# Replacements in a minibinder against flagellar FliJ

The target is the flagellar FliJ protein from Acidithiobacillaceae.

Target sequence: MSREQTIRYLQDMAGMREQDLRRSLLAQRQMLNQLREKYALLQGYLDHYRQESAAREGAGIAGGDILRWRGFLQQLNTVLQQQGQLIREQEQRLQHIQEQWQQAKAREQGFSHLLQRLDHDRQLAALKRAQKEMDDWALRAVQMRVGF

Starting binder sequence: MSKIQRRMYKILKRLKRQSKQYIREAREMMKSGDEAVRAKGARDLAGSRRDLRYAKIWLRILFDDDDD

Every structure and effect described here comes from structure prediction, and no binding has been measured.

## I57->Q

I57->Q is predicted to be harmful. In the starting binder, I57 sits on the second helix and rests against target Y45, while the mutant cannot be placed reliably on the target. A polar amide is probably a poorer partner for that aromatic ring than a branched hydrocarbon. The starting sequence remains the working design.

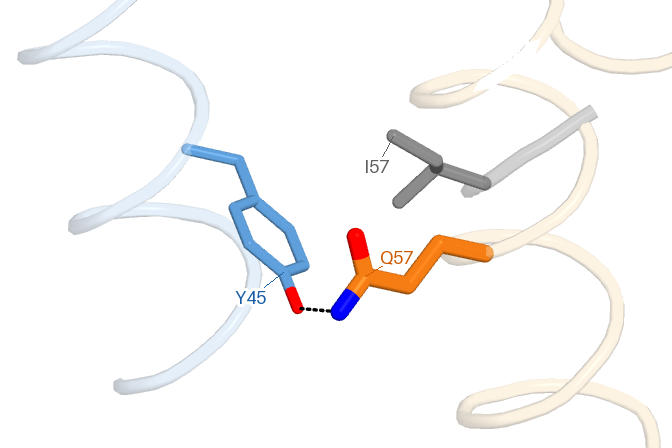
I57->Q beside target Y45, with the old side chain in gray, the new one in orange and target residues in blue. Here and below, any dashes link polar atoms that lie close in one sampled model; some don't hold up in repeat predictions, and the text doesn't count them.

## R50->E + Y54->H

This mutant ranks lower and is dropped. On the second helix, binder R50 lies against target Y49 and hydrogen-bonds to S53, despite the nearby positive charge of target R56. Binder Y54 contacts target Y45, Y49 and E52 and hydrogen-bonds to H48 and E52. The mutant's placement is uncertain. Glutamate could bring repulsion from target E52, and histidine has less reach than tyrosine, so either might be responsible.

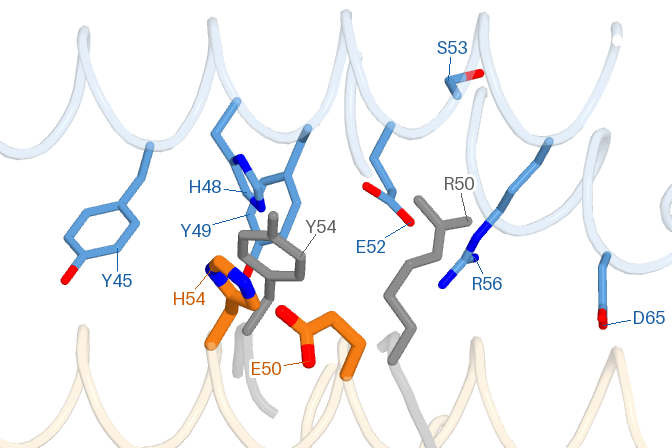
R50->E + Y54->H with target Y45, H48, Y49, E52, S53, R56 and D65.

## I61->L

I61->L is predicted to be tolerated, with no gain, and is not kept. Binder I61, late in the second helix, meets target L41 and Y45. Leucine preserves its size and hydrophobicity, but the mutant has no dependable modelled position, so it is unclear whether those contacts survive.

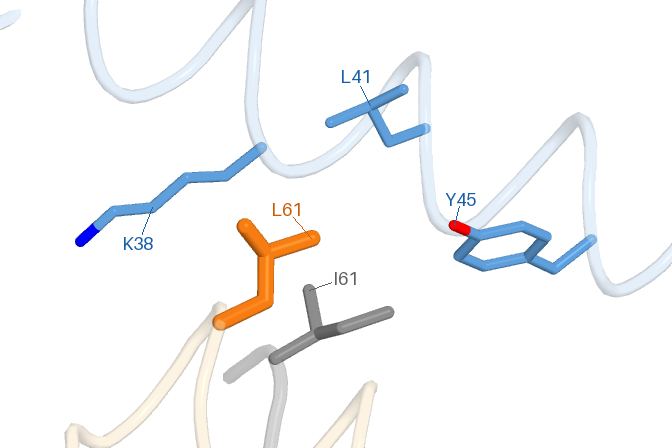
I61->L with target K38, L41 and Y45.

## E28->A + D51->S

The pair is predicted to be helpful and becomes the working design. Binder position 28, on the first helix, makes no lasting contact with either side chain. On the second helix, D51 hydrogen-bonds to target Y49 and W69 and forms a salt bridge with R68, but also sits near the negative charge of target D65. Serine keeps its hydrogen bond and packing with W69 while giving up the other interactions.

New contacts appear elsewhere: binder R7 hydrogen-bonds to target Q82, binder R43 meets target I61, and binder D44 hydrogen-bonds to the backbone of target G64. Relief of charge repulsion may contribute, though alanine could also stabilize the first helix.

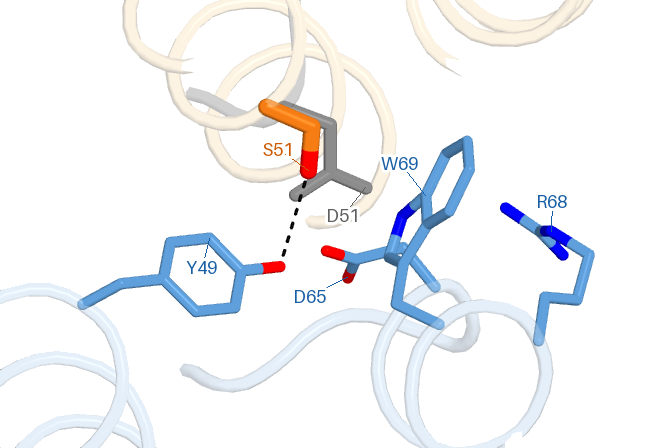
D51->S with target Y49, D65, R68 and W69.

## R7->L + D44->G

This mutant ranks far lower and is discarded. Binder R7, on the first helix, lies against target V79 and hydrogen-bonds to Q82, while binder D44, on the second, bonds to the target backbone at G64. Neither new side chain can make those bonds, and glycine tends to loosen a helix. The model finds no convincing arrangement, and this pair does not separate the two effects.

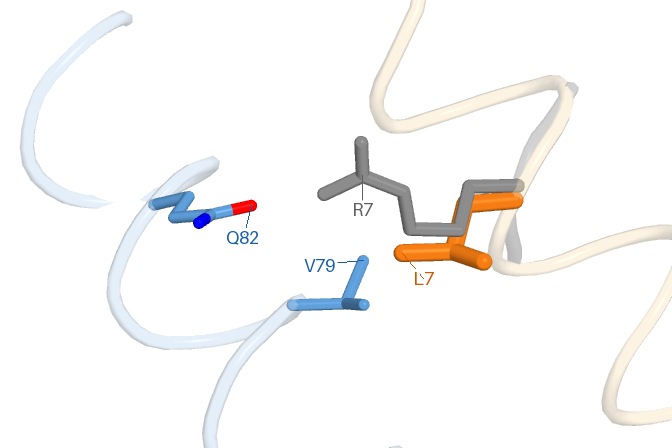
R7->L laid onto the earlier design's pose, with target V79 and Q82.

## S19->N + K40->N

These replacements are predicted to be advantageous and are carried forward. Binder S19, on the first helix, only grazes target W69, and N19 has no consistent partner. Position 40, on the second helix, has none before or after. Binder M8 gains contact with target F72, Q75 and L76, while binder I4 loses target Q82 and binder R7 loses V79 and Q82. The first helix seems to settle differently, but direct contacts at the replaced positions do not explain the gain.

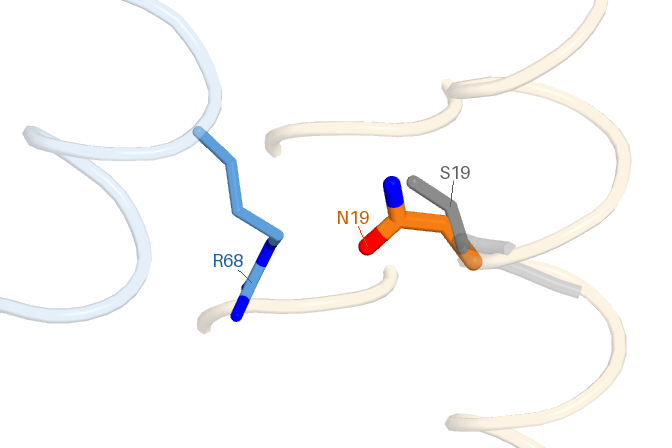
S19->N near target R68, with the old binder laid onto the new pose.

## L12->F + I57->F

A large loss is predicted, and the working design stays. Binder L12, on the first helix, fits against target W69 and F72, and binder I57 against target Y45. The mutant has no trustworthy placement. Both phenylalanines are hydrophobic, but their rigid rings may crowd surfaces already occupied by the target's aromatic side chains.

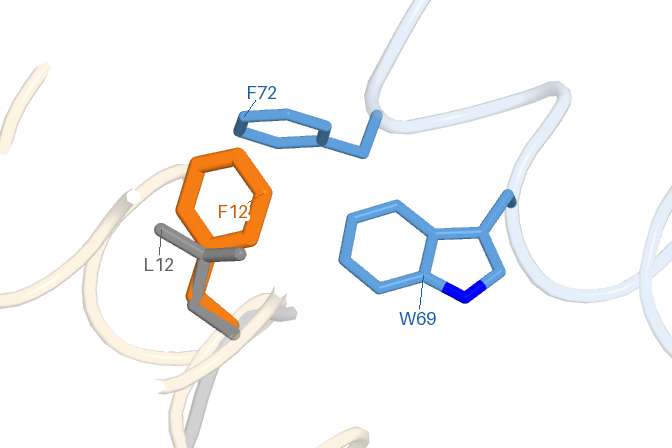
L12->F laid onto the earlier design's pose, with target W69 and F72.

## I4->F + G47->A

This pair is predicted to be very damaging and is rejected. Binder I4, near the start of the first helix, brushes target Q75, T78, V79 and Q82. Binder G47, on the second helix, is only just in contact with target R56 and D65. Both replacements add bulk, which might obstruct a close approach, but the mutant's position is too uncertain to identify a clash.

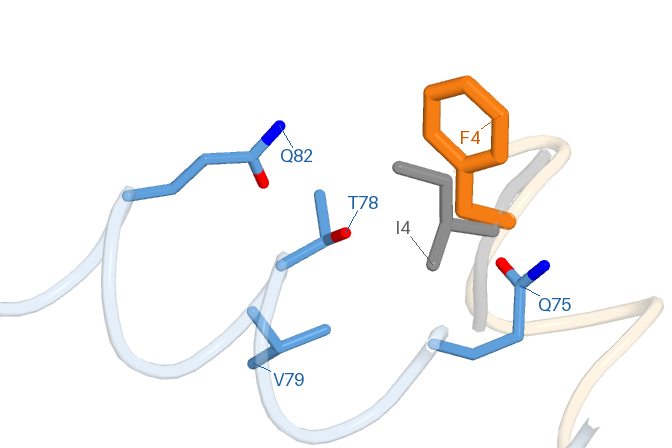
I4->F laid onto the earlier design's pose, with target Q75, T78, V79 and Q82.

## R7->L

Alone, R7->L ranks far lower and is not adopted. Binder R7 now makes only a glancing contact with target Q75, yet with leucine the model no longer settles on a complex. This replacement is therefore enough to cause a large predicted loss in this background. The contacts do not explain it, although arginine's charge or polarity may matter at this exposed edge.

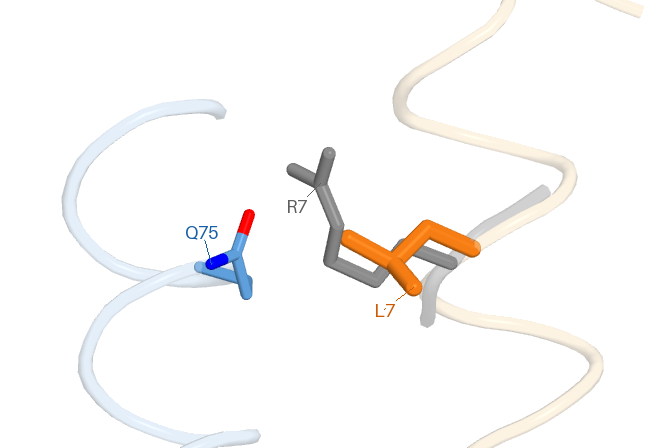
R7->L laid onto the earlier design's pose, with target Q75.

## R7->Y + R53->Q

The mutant is predicted to be strongly harmful, leaving the working design unchanged. Binder R7 skims target Q75, and binder R53, on the second helix, skims target E52. Both replacements remove a positive charge, and no reliable arrangement emerges. The result is consistent with a preference for arginine at position 7, though weaker attraction to target E52 could also contribute.

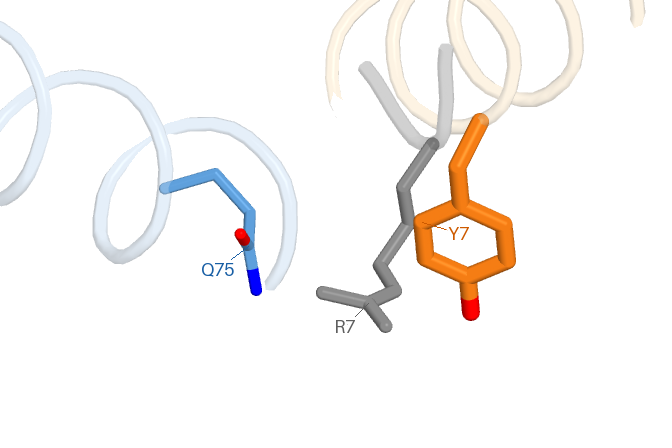
R7->Y laid onto the earlier design's pose, with target Q75.

## I11->E + L62->F

This combination ranks much lower and is set aside. Binder I11, on the first helix, touches target F72, and binder L62, at the end of the second, touches target L42 and F72. The mutant cannot be positioned with confidence. Glutamate would bring a charge to a hydrophobic patch, while phenylalanine could overfill the space beside it. Either could account for the loss.

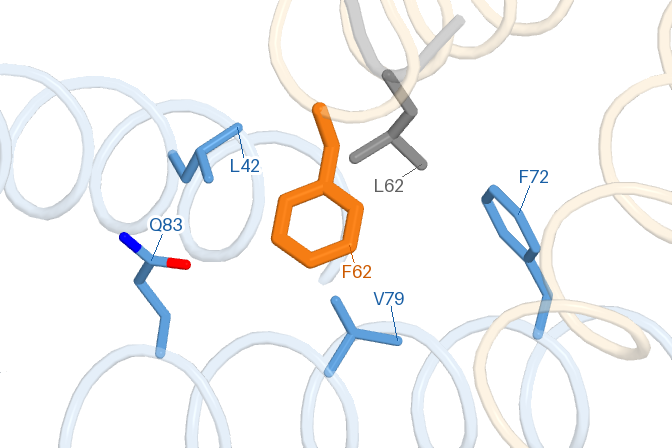
L62->F with target L42, F72, V79 and Q83.

## S51->N

S51->N brings a large predicted gain and enters the working design. Binder S51 at this stage hydrogen-bonds to target D65 and W69 and lies against W69. Asparagine instead hydrogen-bonds to target Y49 and nestles against Y49 and F72. The binder shifts as well: its I4 gains target Q82, Q85 and L86, while its M8 leaves target F72, Q75 and L76.

Here a single replacement earns the credit. Asparagine reaches farther than serine and lacks the charge of the original aspartate, which plausibly lets it hydrogen-bond among the aromatic rings without repelling target D65.

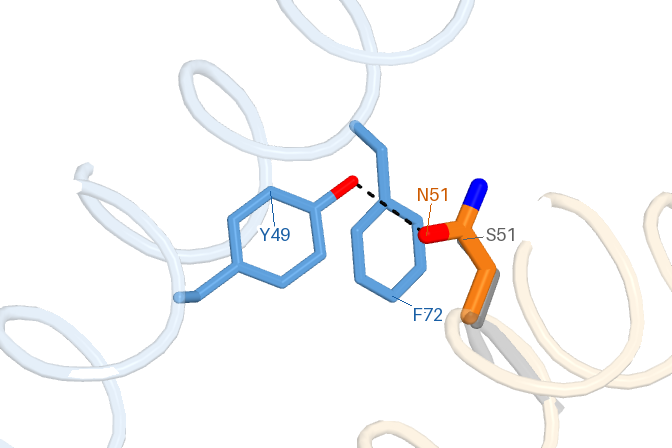
S51->N with target Y49 and F72, the old binder laid onto the new pose.

## L15->V + S48->K

The pair is predicted to be highly damaging and is not retained. Binder L15, on the first helix, contacts target F72 and Q75, whereas the shorter valine meets W69. Binder S48, on the second helix, grazes target R68, and lysine finds no stable partner. The binder moves, and its I4 loses target Q82, Q85 and L86.

Binder L12 gains target F72, binder W58 gains target Y49, and binder R53 forms a salt bridge with target E52, but these evidently do not compensate. Valine's shorter reach or repulsion between lysine and target R68 might drive the move.

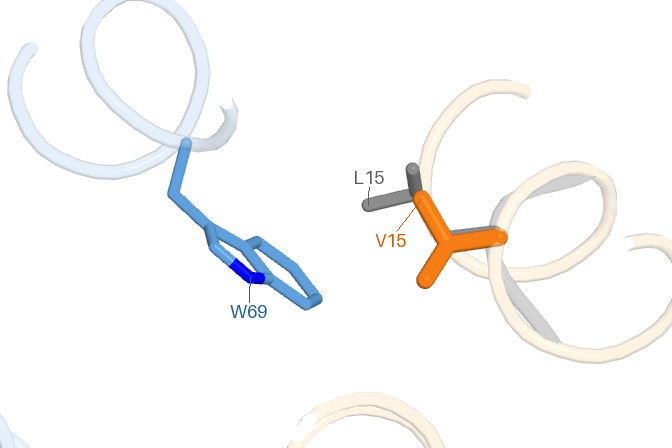
L15->V with target W69, the old binder laid onto the new pose.

## R49->K

R49->K is predicted to be harmless, but offers no gain and is left out. Neither side chain at this second-helix position of the binder engages the target consistently, and the positive charge is preserved.

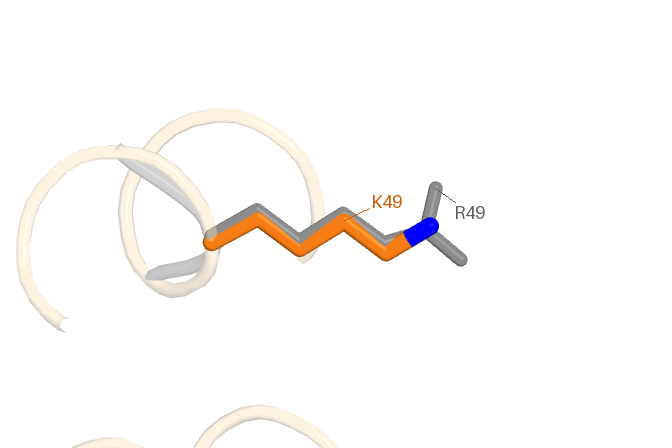
R49->K, with no target residue close enough to be drawn.

## S2->N + I57->L

This mutant ranks about level with the working design, which stays. Binder position 2, in the opening loop, brushes target L86 with either side chain. Binder L57 rests against target Y45 just as isoleucine does. Set beside the glutamine and phenylalanine mutants, this suggests that a medium-sized aliphatic side chain suits position 57.

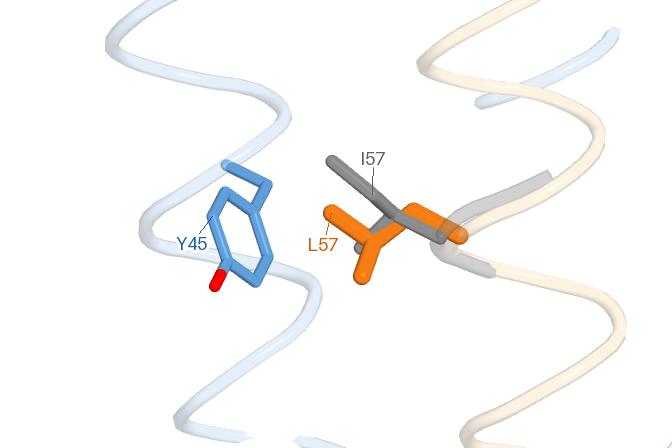
I57->L beside target Y45.

## I4->V + Q5->N

The pair is predicted to be tolerated and is not carried forward. Binder V4 keeps target Q82 and L86 but loses Q85, and binder N5 only skims L86, which Q5 contacts more fully. Binder M8 picks up target L86, perhaps offsetting the shorter side chains at this end of the first helix.

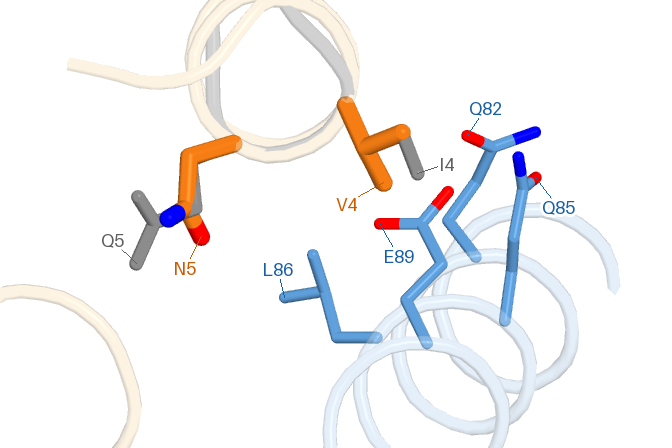
I4->V + Q5->N with target Q82, Q85, L86 and E89.

## D66->T

D66->T leaves the ranking essentially unchanged, so aspartate stays. This position lies in the binder's acidic tail and has no persistent target contact with either residue. Its charge appears dispensable.

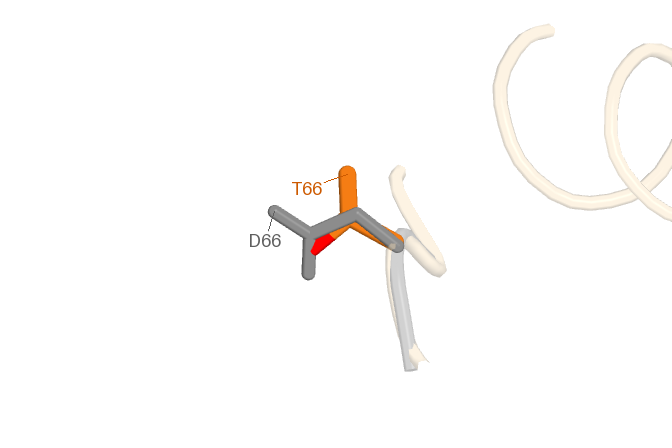
D66->T, with no target residue near enough to be shown.

## I4->L + I11->Y

These replacements are predicted to be harmless, without displacing the working design. Binder L4 preserves the contacts with target Q82, Q85 and L86. Binder I11 now contacts target V79, and tyrosine extends that to Q75 and T78, so a ring can fit here.

Elsewhere, binder R43, R50 and Y54 gain packing with target D65, W69 and L76, respectively. Binder M8 loses target V79, and the hydrogen bonds from binder R50 to target S53 and binder Y54 to target H48 disappear. The gains and losses seem to balance.

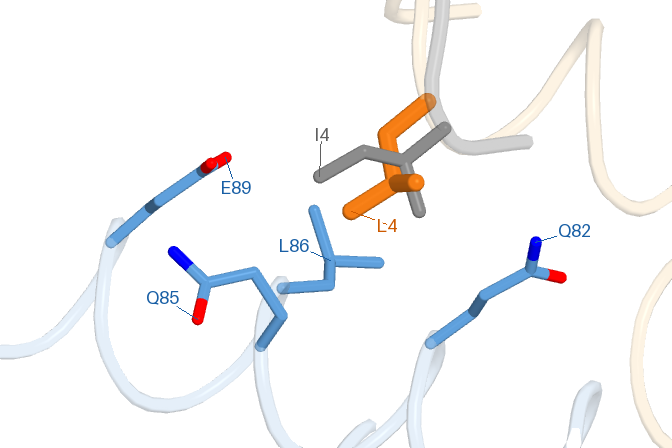
I4->L with target Q82, Q85, L86 and E89.

## N19->A + Y22->W

The mutant ranks about the same and is not adopted. Binder N19 lightly touches target F72, while alanine makes no regular contact. Further along the first helix, binder W22 lies against target R68 as tyrosine does, and either ring can suit arginine's flat, charged group. Binder R50 loses its hydrogen bond to target S53 with no evident net cost.

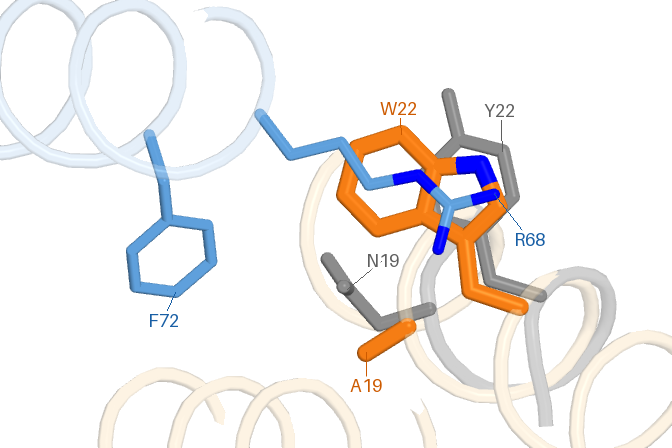
N19->A + Y22->W with target R68 and F72.

## The final design

The best design is the one reached with S51->N. It carries S19->N + E28->A + K40->N + D51->N relative to the start, ranks far higher, and has a confidently predicted interface.

Final binder sequence: MSKIQRRMYKILKRLKRQNKQYIREARAMMKSGDEAVRANGARDLAGSRRNLRYAKIWLRILFDDDDD

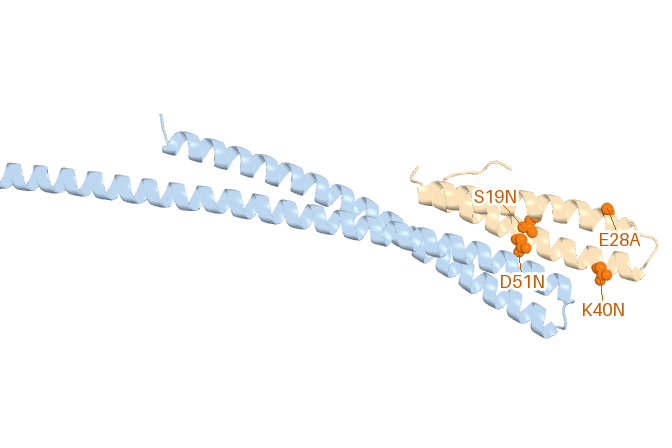
The whole final complex, with the target in pale blue, the binder in pale orange and the side chains that differ from the start as orange spheres.

## What FliJ wants from a binder

The predictions favor two helices covering a largely aromatic and aliphatic surface. On the binder's second helix, the clearest preference is a neutral amide at position 51, beside target Y49 and F72. Binder Y54 joins packing against target Y45, Y49 and F72 with hydrogen bonds to H48 and E52. Binder W58 spans target L42, Y45, L46, L76, V79 and L80, although its role is inferred from contacts alone. Aliphatic residues at binder positions 57, 61 and 62 cover the patch around target L42 and Y45, and binder R50 forms a salt bridge with target E52.

On the first helix, the predictions favor an aliphatic residue at position 4, facing target Q82 and L86, and retention of R7. Binder M8, I11 and L12 surround target V79, with tyrosine also tolerated at 11. Binder R14 hydrogen-bonds to target Q75, binder L15 meets target F72, and an aromatic residue at 22 suits target R68.

The predictions argue most directly against leucine at binder position 7 and glutamine at 57. Added bulk at 4, 12, 47, 57 or 62, negative charge at 11 or 50, glycine at 44, valine at 15, lysine at 48 and histidine at 54 also deserve caution, though each comes from a paired mutant and its own share of the loss is unknown.